# Editing a minibinder against ribosomal protein uS5

The target was bacterial uS5, a protein of the small ribosomal subunit.

Target sequence: MMRKNFENEKSSFREELLQIKRVSKKTKGGNSISFTALMIVGDSNMGVGIGKGRALDVKSAIKKAVVIARKNIVKIELTEGTIPHEVSAKFKSVKVLLRPAPKGAGIIAGGAVRPIAEIVGIKNLSAKIIGSSNKEVCANATLMALKKLVSVDKLKGKAK

Starting binder, 68 residues: SFFRAALLFLVRNVDDELQPLKDRLIQEDREGRIPVAEELIRRFRKDPERNAEYIPVAEEMLRELRSQ

Co-folded model of the target and the binder:
């Protein structure tokens, strides 16, 4: 039998393409074309990672971005379908403010915040983005904010 | 995988006026997706500046569909 199953990718990871860009630049041999891919990945345990890859074709750029994103996975503290407390972060020219939202509110977010919230498993969230609409900058600011979340138990212990 | 990521990217981001093609891209098997991808690319190329981000994704997806 000549067929083999080469399903080596973990099916438990979710992968989302946020952006693909075609890059043209001059080289010593003439103009070259490459692609950059911006990926986010999520796992089944509230983990989320971001990665950017560059290659001569789209498929390879995505594969590289996924490898990087998987290496960058961090666990995010969530409670009852939302975040446990308000957080904000600034990355370059973008400030992101994230607020808990009640059950049934959904994800009120624009730009790169919505896909990140969805992939980490947030059901209810309110977000405000101040500054540029650059997807990469927004995504990084969002992850920086999410990394600041602490559990309800740690909040009680740190009330002093 | 690349194919799933590319498909979801197109479904999420491409205009709703192309919803019937997006629906077929989701529902069809591998062979049925080839003419859908070809039509998507044809439509995208009518406005290449607006669709600059989608064209290379759809083209690579079509290449993968044809390589099997």
């Amino acid at each position: 039998m000549m067929r083999k199953n080469f399903e080596n990718e973990k099916s438990s990871f979710r992968e989302e393409l946020l952006q693909i860009k075609r890059v043209s630049k001059k080289t010593k041999g003439g103009n070259s074309i490459s692609f950059t891919a911006l990926m986010i990945v999520g796992d089944s345990n509230m983990g989320v990672g971001i990665g950017k890859g560059r290659a001569l074709d789209v498929k390879s750029a995505i594969k590289k971005a996924v490898v990087i994103a998987r290496k960058n996975i961090v666990k995010i503290e969530l409670t009852e379908g939302t975040i446990p407390h308000e957080v904000s972060a600034k990355f370059k020219s973008v400030k992101v403010l994230l607020r808990p939202a009640p059950k049934g509110a959904g994800i009120i977010a624009g730009g790169a915040v919505r896909p990140i919230a969805e992939i980490v498993g947030i059901k209810n969230l309110s977000a405000k983005i101040i500054g540029s609409s650059n997807k990469e900058v927004c995504a990084n600011a969002t992850l920086m904010a999410l990394k600041k979340l602490v559990s309800v138990d740690k909040l009680k212990g740190k009330a002093k | 995988s690349f194919f799933r990521a590319a498909l979801l990217f197109l479904v999420r981001n491409v205009d709703d006026e192309l919803q019937p093609l997006k629906d077929r891209l989701i529902q069809e098997d591998r062979e049925g997706r080839i003419p859908v991808a070809e039509e998507l690319i044809r439509r995208f190329r009518k406005d290449p500046e607006r669709n600059a981000e989608y064209i290379p994704v759809a083209e690579e997806m079509l290449r993968e569909l044809r390589s099997q």

The site combined exposed strands, carrying target Leu17, Leu18, Ile20 and Phe35, with a helix carrying Val58, Lys59 and Ile62. Target Glu16 and Glu118 added an acidic patch. The binder met this surface with helices 1 and 4.

All structures and binding outcomes here were computational predictions, and none was measured. Each variant was made from the best design so far, called the template, and compared with it.

## Pro56Asn and Glu60Asp

In binder helix 4, Pro56 rested on target Phe35, while Glu60 lay against target Val58 and Lys59, near Asp57. The pair was predicted to be a regression from the template. No reliable binding arrangement emerged. Both edits plausibly removed nonpolar contact, and aspartate kept the negative charge.

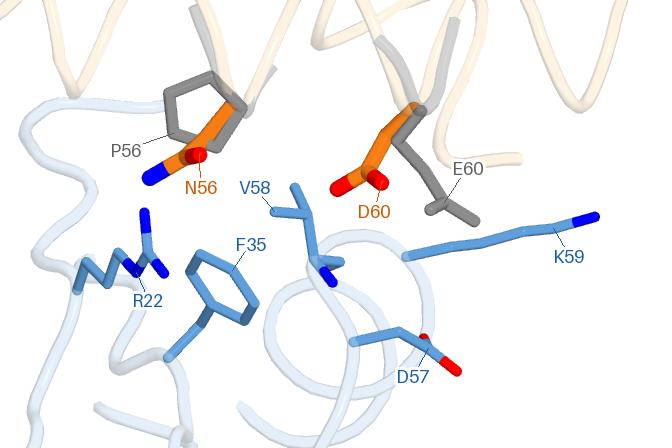
Pro56Asn and Glu60Asp overlaid on the template's pose, with old side chains gray, new ones orange, and target residues, including Phe35, Val58 and Lys59, blue. Each close-up shows one of several predicted models, with close polar atoms joined by dashes; some don't hold up in repeat predictions, and the text doesn't count them.

## Glu28Ala

Binder Glu28 sat in a loop without lasting target contact. The variant was expected to bind about as well as the template, which was kept. Alanine also made no stable contact, suggesting that this side chain mattered little.

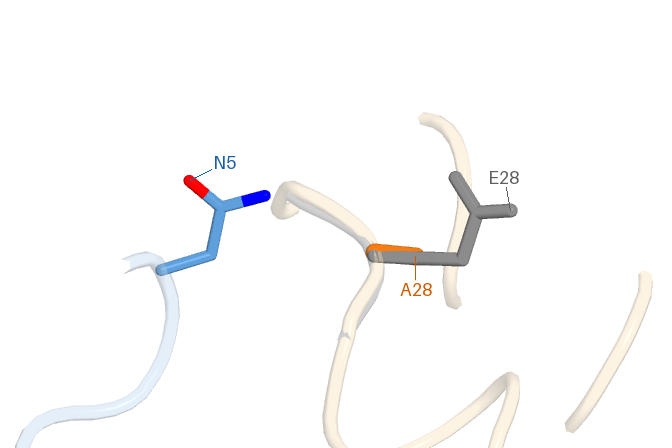
Glu28Ala and target Asn5, with the old binder overlaid on the new pose.

## Phe2Tyr and Glu64Tyr

Binder Phe2, in helix 1, touched target Lys59 and Ile62, and binder Glu64, in helix 4, formed a salt bridge with that lysine. In the model, these edits impaired binding. The variant could not be placed confidently. Losing the charge pair or adding a hydroxyl beside nonpolar surface could have been responsible.

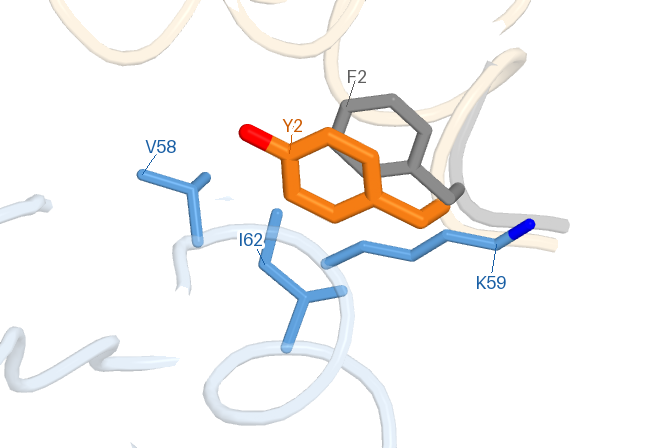
Phe2Tyr overlaid on the template's pose beside target Val58, Lys59 and Ile62.

## Ala5Asn and Glu53Tyr

Binder Ala5, in helix 1, grazed target Leu17 and Met39. Binder Glu53, in helix 4, lay against target Ile20 and hydrogen-bonded to its backbone. The computed effect on binding was negative, and the docking became uncertain. Asparagine may have suited its nonpolar neighbours poorly, while tyrosine probably could not reproduce the carboxylate's hydrogen bond.

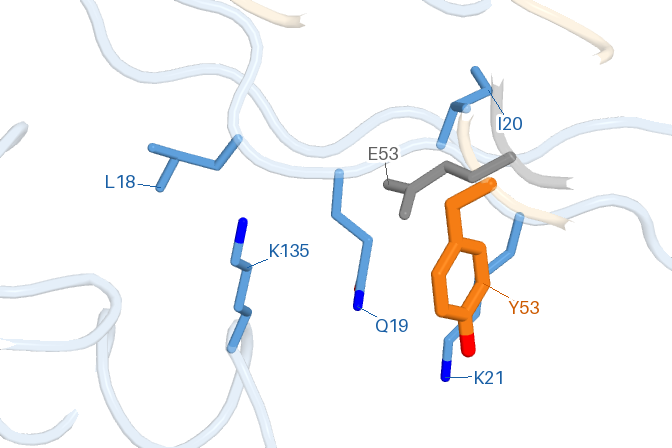
Glu53Tyr with target Gln19, Ile20 and Lys135.

## Gln27His and Val36Ala

Neither binder Gln27, in helix 2, nor Val36, in helix 3, touched the target consistently. The pair was a predicted improvement and became the template. His27 brushed target Asn5, Ala36 made no lasting contact, and binder Leu8 now leaned on target Glu16. These small changes did not clearly explain the gain.

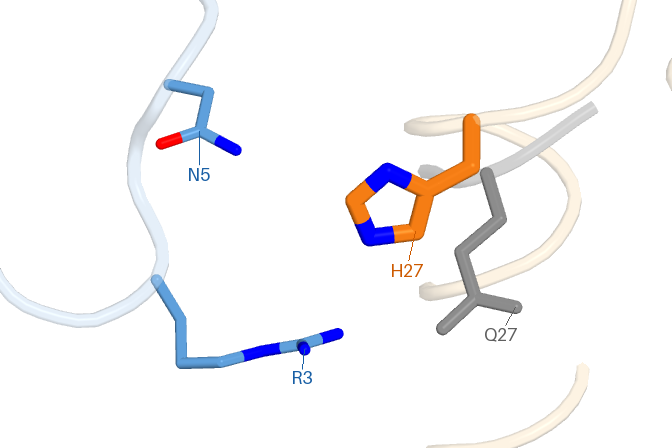
Gln27His with target Arg3 and Asn5.

## Arg4Lys, Phe9Leu and Arg12Leu

Along binder helix 1, Arg4 contacted target Phe6 and Glu9, Phe9 covered target Leu17 and Leu18, and Arg12 formed salt bridges with target Glu16 and Glu118. The variant was predicted to be far less able to bind, and it yielded no dependable complex. Leucine could supply neither a positive charge nor a broad aromatic face, and either loss may have mattered.

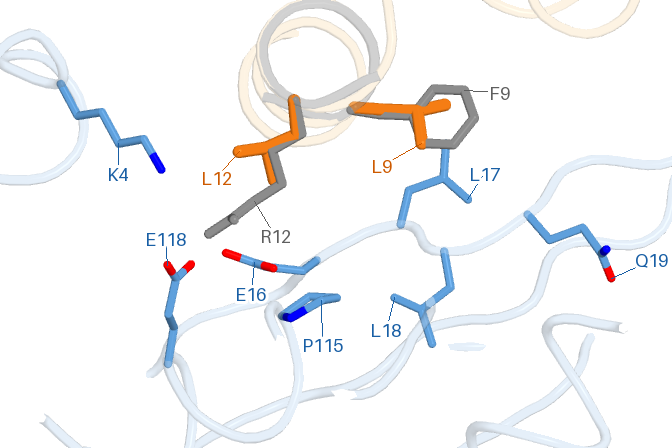
Phe9Leu and Arg12Leu overlaid on the template's pose near target Glu16, Leu17, Leu18 and Glu118.

## Arg12Lys

Binder Arg12 paired with target Glu16 and Glu118 but also approached the positively charged target Arg14. Lysine improved predicted binding and was carried forward. It kept both salt bridges without the close approach to Arg14, so reduced repulsion was a likely reason.

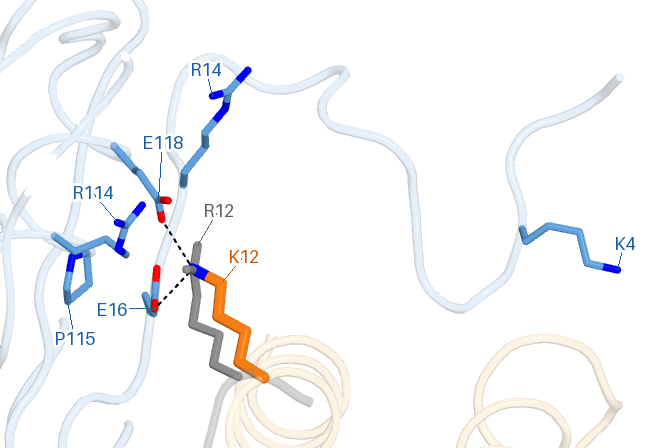
Arg12Lys among target Arg14, Glu16 and Glu118.

## Phe9Asp, Arg33Tyr and Glu60Asp

Binder Phe9 covered target Leu17 and Leu18, Arg33 in helix 3 grazed target Phe6, and Glu60 met target Val58 and Lys59. The modelled effect on binding was strongly negative, with no convincing placement. Burying aspartate against leucines would cost it favourable contact with water, although that edit was not tested alone.

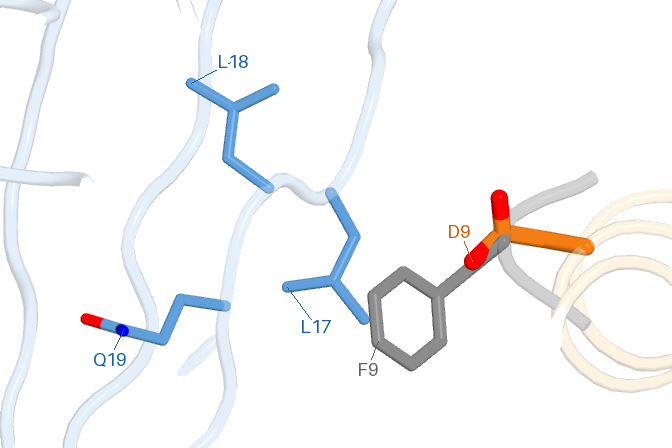
Phe9Asp overlaid on the template's pose against target Leu17, Leu18 and Gln19.

## Arg4Tyr, Leu7Val and Glu53Met

Binder Arg4 and Leu7 touched target Phe6, with Arg4 hydrogen-bonded to its backbone. Binder Glu53 bonded similarly to target Ile20. The prediction was a large regression from the template. Tyr4 only skimmed target Phe6 and Glu9, Val7 still touched Phe6, and Met53 stayed against target Gln19 and Ile20. The surviving packing apparently could not compensate for the lost hydrogen bonds.

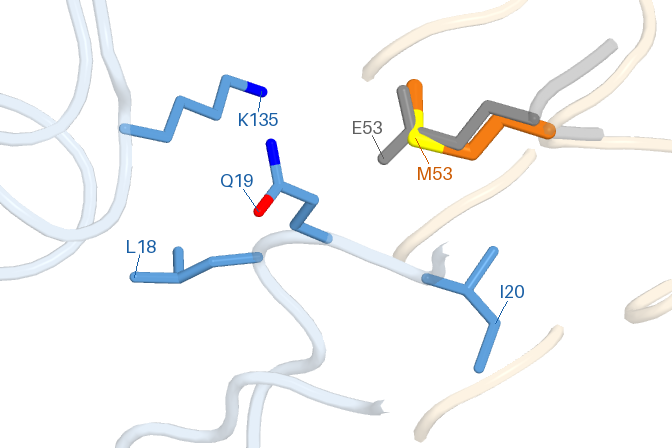
Glu53Met beside target Gln19 and Ile20.

## Leu8Arg, Phe9Lys and Arg33Tyr

Binder Leu8 leaned on target Glu16, Phe9 covered target Leu17 and Leu18, and Arg33 brushed target Phe6. The variant was expected to be much less able to bind. Its position on the target was unresolved. Like aspartate earlier, lysine at position 9 probably put a charge where nonpolar surface was preferred.

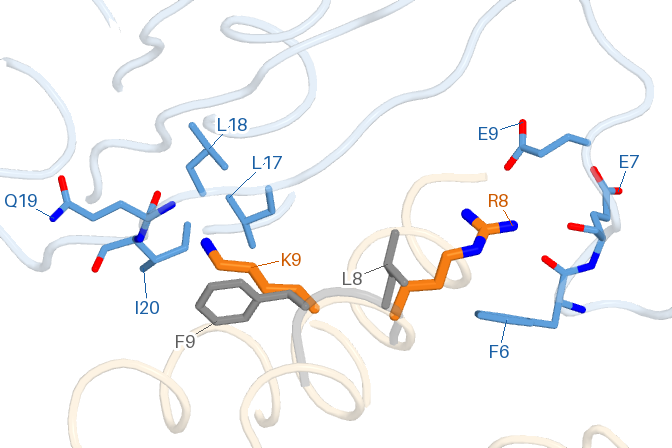
Leu8Arg and Phe9Lys overlaid on the template's pose near target Phe6, Glu9, Leu17 and Leu18.

## Leu8Arg, Lys12His and Glu53Phe

Binder Leu8 touched target Glu16, Lys12 paired with target Glu16 and Glu118, and Glu53 held the backbone of target Ile20. These edits severely impaired computed binding and left no trustworthy complex. Histidine, short and mostly uncharged, was probably a poor partner for the acids, and a phenyl ring could not replace the backbone hydrogen bond.

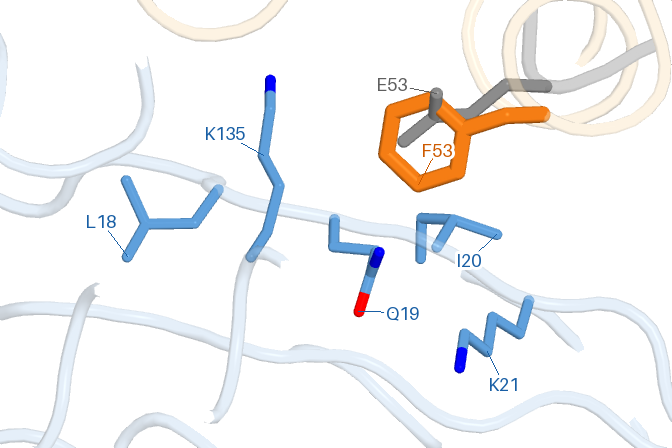
Glu53Phe with target Gln19, Ile20 and Lys135.

## Arg4Asp, Phe9Ile and Lys12Met

In binder helix 1, Arg4 held target Phe6, Phe9 covered target Leu17 and Leu18, and Lys12 bridged the target's acidic patch. The predicted effect on binding was sharply negative. No docking was reliable. The edits removed positive charge facing an acidic surface, and isoleucine, though hydrophobic, may have fitted less well than a flat ring.

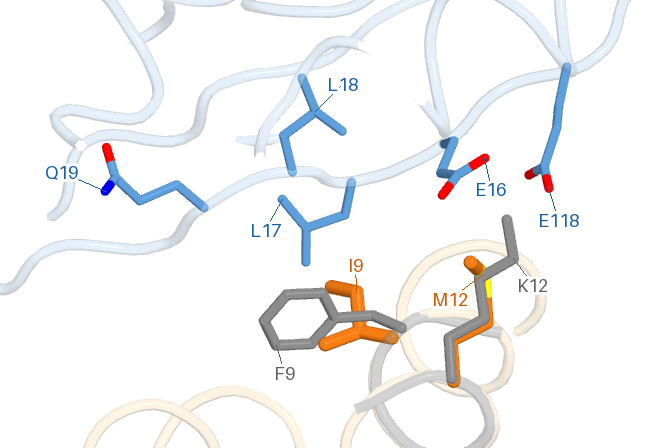
Phe9Ile and Lys12Met overlaid on the template's pose near target Glu16, Leu17, Leu18 and Glu118.

## Ala5Ile, Lys12Arg and Glu60Ala

Binder Ala5 scarcely reached target Leu17 and Met39, Lys12 bridged the acidic patch, and Glu60 sat near the like-charged target Asp57. The combination was a computed improvement and became the template.

Ile5 nestled against target Glu15, Met39 and Ile62, while Arg12 kept both salt bridges. Ala60 still touched target Val58, which binder Phe2 now reached too. Fuller packing and less acid–acid repulsion were plausible causes. The gain did not establish a preference for arginine, since lysine had fared better in isolation.

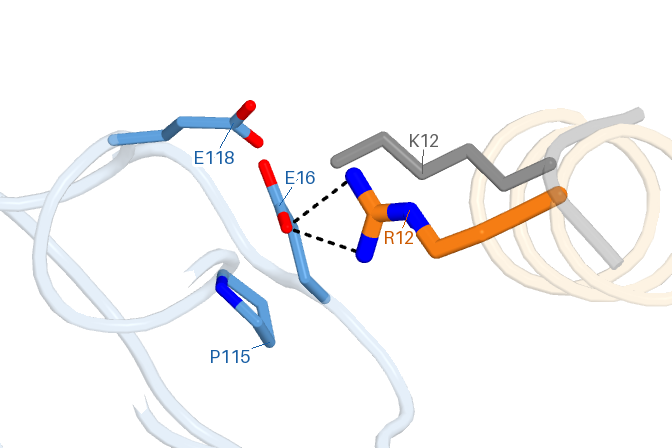
Lys12Arg with target Glu16, Pro115 and Glu118.

## Phe2Tyr and Phe9Tyr

Binder Phe2 lay on target Val58, Lys59 and Ile62, and Phe9 on target Leu17. The variant was predicted to leave the binder far less able to bind. Tyr2 kept its contacts and Tyr9 spread across target Leu17 through Ile20, but binder Glu53 lost its hydrogen bond to Ile20. That loss, or the cost of burying hydroxyls, may have outweighed the wider contact.

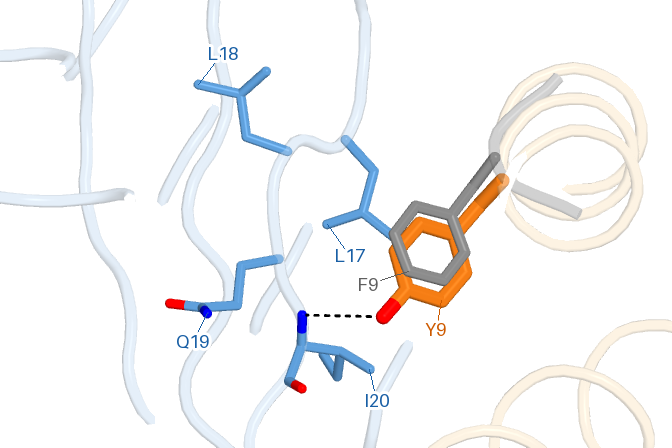
Phe9Tyr against target Leu17, Leu18, Gln19 and Ile20.

## Leu7Ala and Leu8Asn

In binder helix 1, Leu7 now had no persistent target contact, while Leu8 rested on target Glu16. The edits improved modelled binding, and both entered the template. Ala7 remained uninvolved, whereas Asn8 hydrogen-bonded to Glu16. An amide probably suited the carboxylate better than leucine had, though neither edit was isolated.

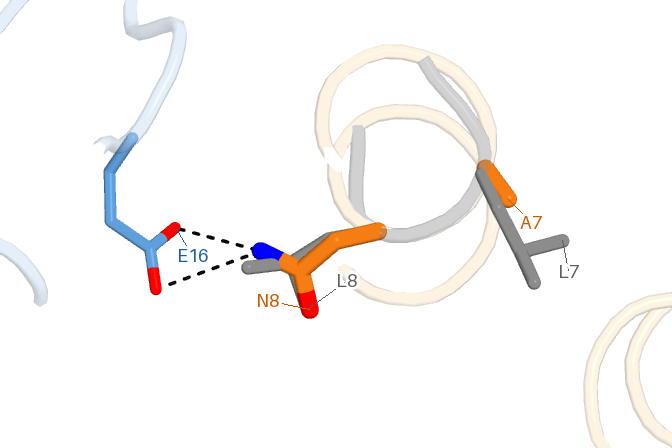
Leu7Ala and Leu8Asn with target Glu16.

## Ile26Glu, Glu28Ala and Leu40Phe

Binder Ile26 in helix 2, Glu28 in the loop and Leu40 in helix 3 all lacked stable target contacts. The predicted effect on binding was negative. Only Glu26 gained a contact, with target Phe6, which did not explain the decline. The binder's internal packing may have suffered.

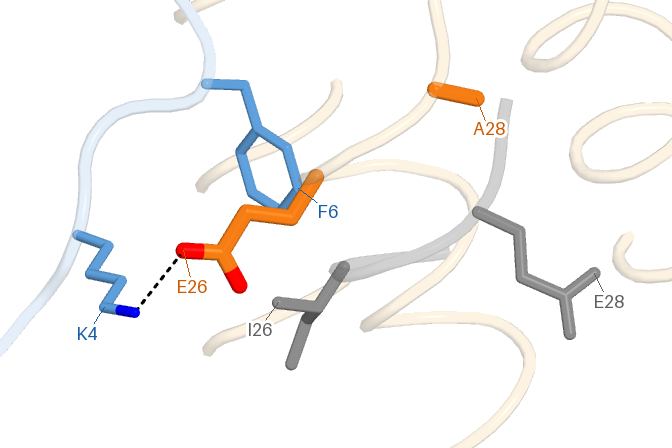
Ile26Glu and Glu28Ala with target Lys4 and Phe6.

## Ile26Glu and Asn51Tyr

Neither binder Ile26 nor Asn51, in helix 4, engaged the target steadily. The prediction showed essentially no change from the template, which was retained. The new residues also stayed out of the interface. Binder Glu53 lost its packing and hydrogen bond with target Ile20, suggesting that this contact was not always essential.

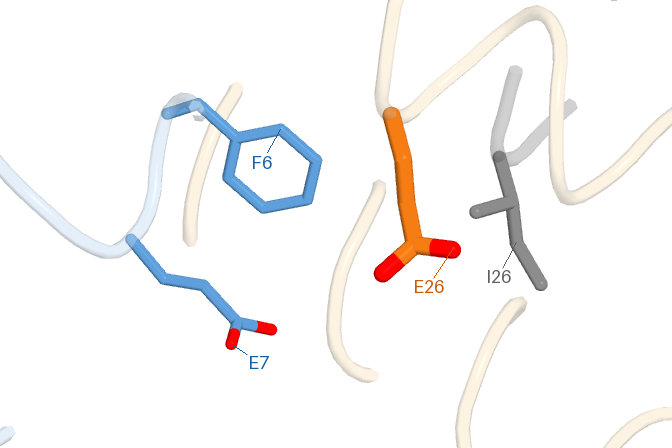
Ile26Glu with target Phe6 and Glu7.

## Lys22Arg and Ile26Glu

Binder Lys22 and Ile26, both in helix 2, had no regular target partners. Together the edits impaired predicted binding. Arg22 found no partner, Glu26 met target Phe6, and binder Asn8 lost its hydrogen bond to target Glu16. An indirect shift at the interface was a possible cause.

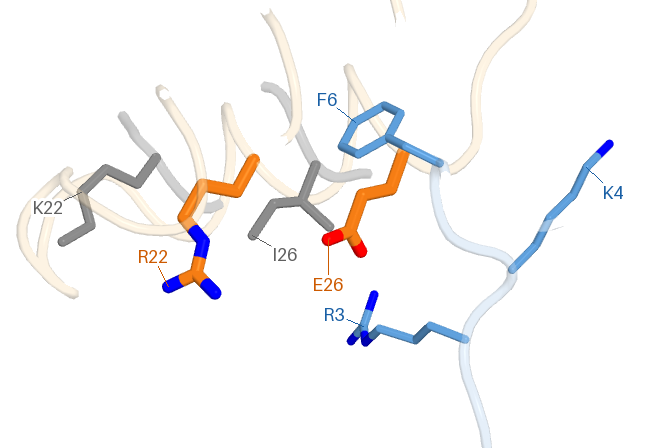
Lys22Arg and Ile26Glu with target Arg3, Lys4 and Phe6.

## The final design and what the target wants

The best design was the template established by Leu7Ala and Leu8Asn, which also carried Ala5Ile, Gln27His, Val36Ala and Glu60Ala. Its interface was confidently modelled, and its predicted binding was far better than that of the starting binder.

Final sequence: SFFRIAANFLVRNVDDELQPLKDRLIHEDREGRIPAAEELIRRFRKDPERNAEYIPVAEAMLRELRSQ

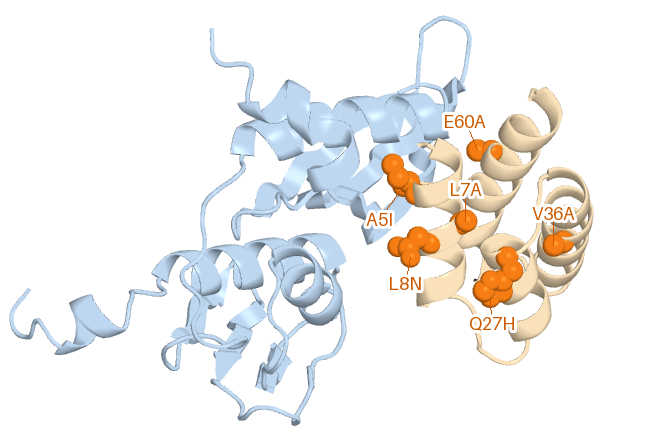
The final complex, with the target pale blue, the binder pale orange, and side chains that differ from the start as orange spheres.

On binder helix 1, the predictions favoured nonpolar side chains facing nonpolar surface: Phe2 on target Val58 and Ile62, Ile5 on target Met39 and Ile62, and Phe9 on target Leu17 and Leu18. At the target's acidic patch, they favoured a hydrogen-bonding asparagine at binder position 8 and lysine or arginine at position 12.

On binder helix 4, the favoured design kept Glu53 bonded to the backbone of target Ile20, with Pro56 and Val57 against target Phe35 and Ile20. It placed a small, neutral Ala60 on target Val58 and paired Glu64 with target Lys59.

The predictions disfavoured variants that replaced Phe2 or Phe9, even with tyrosine, removed the charge at position 12, put aromatic or nonpolar residues at 53, or placed aspartate at 60. Those edits always came in combinations, so their individual costs remained uncertain.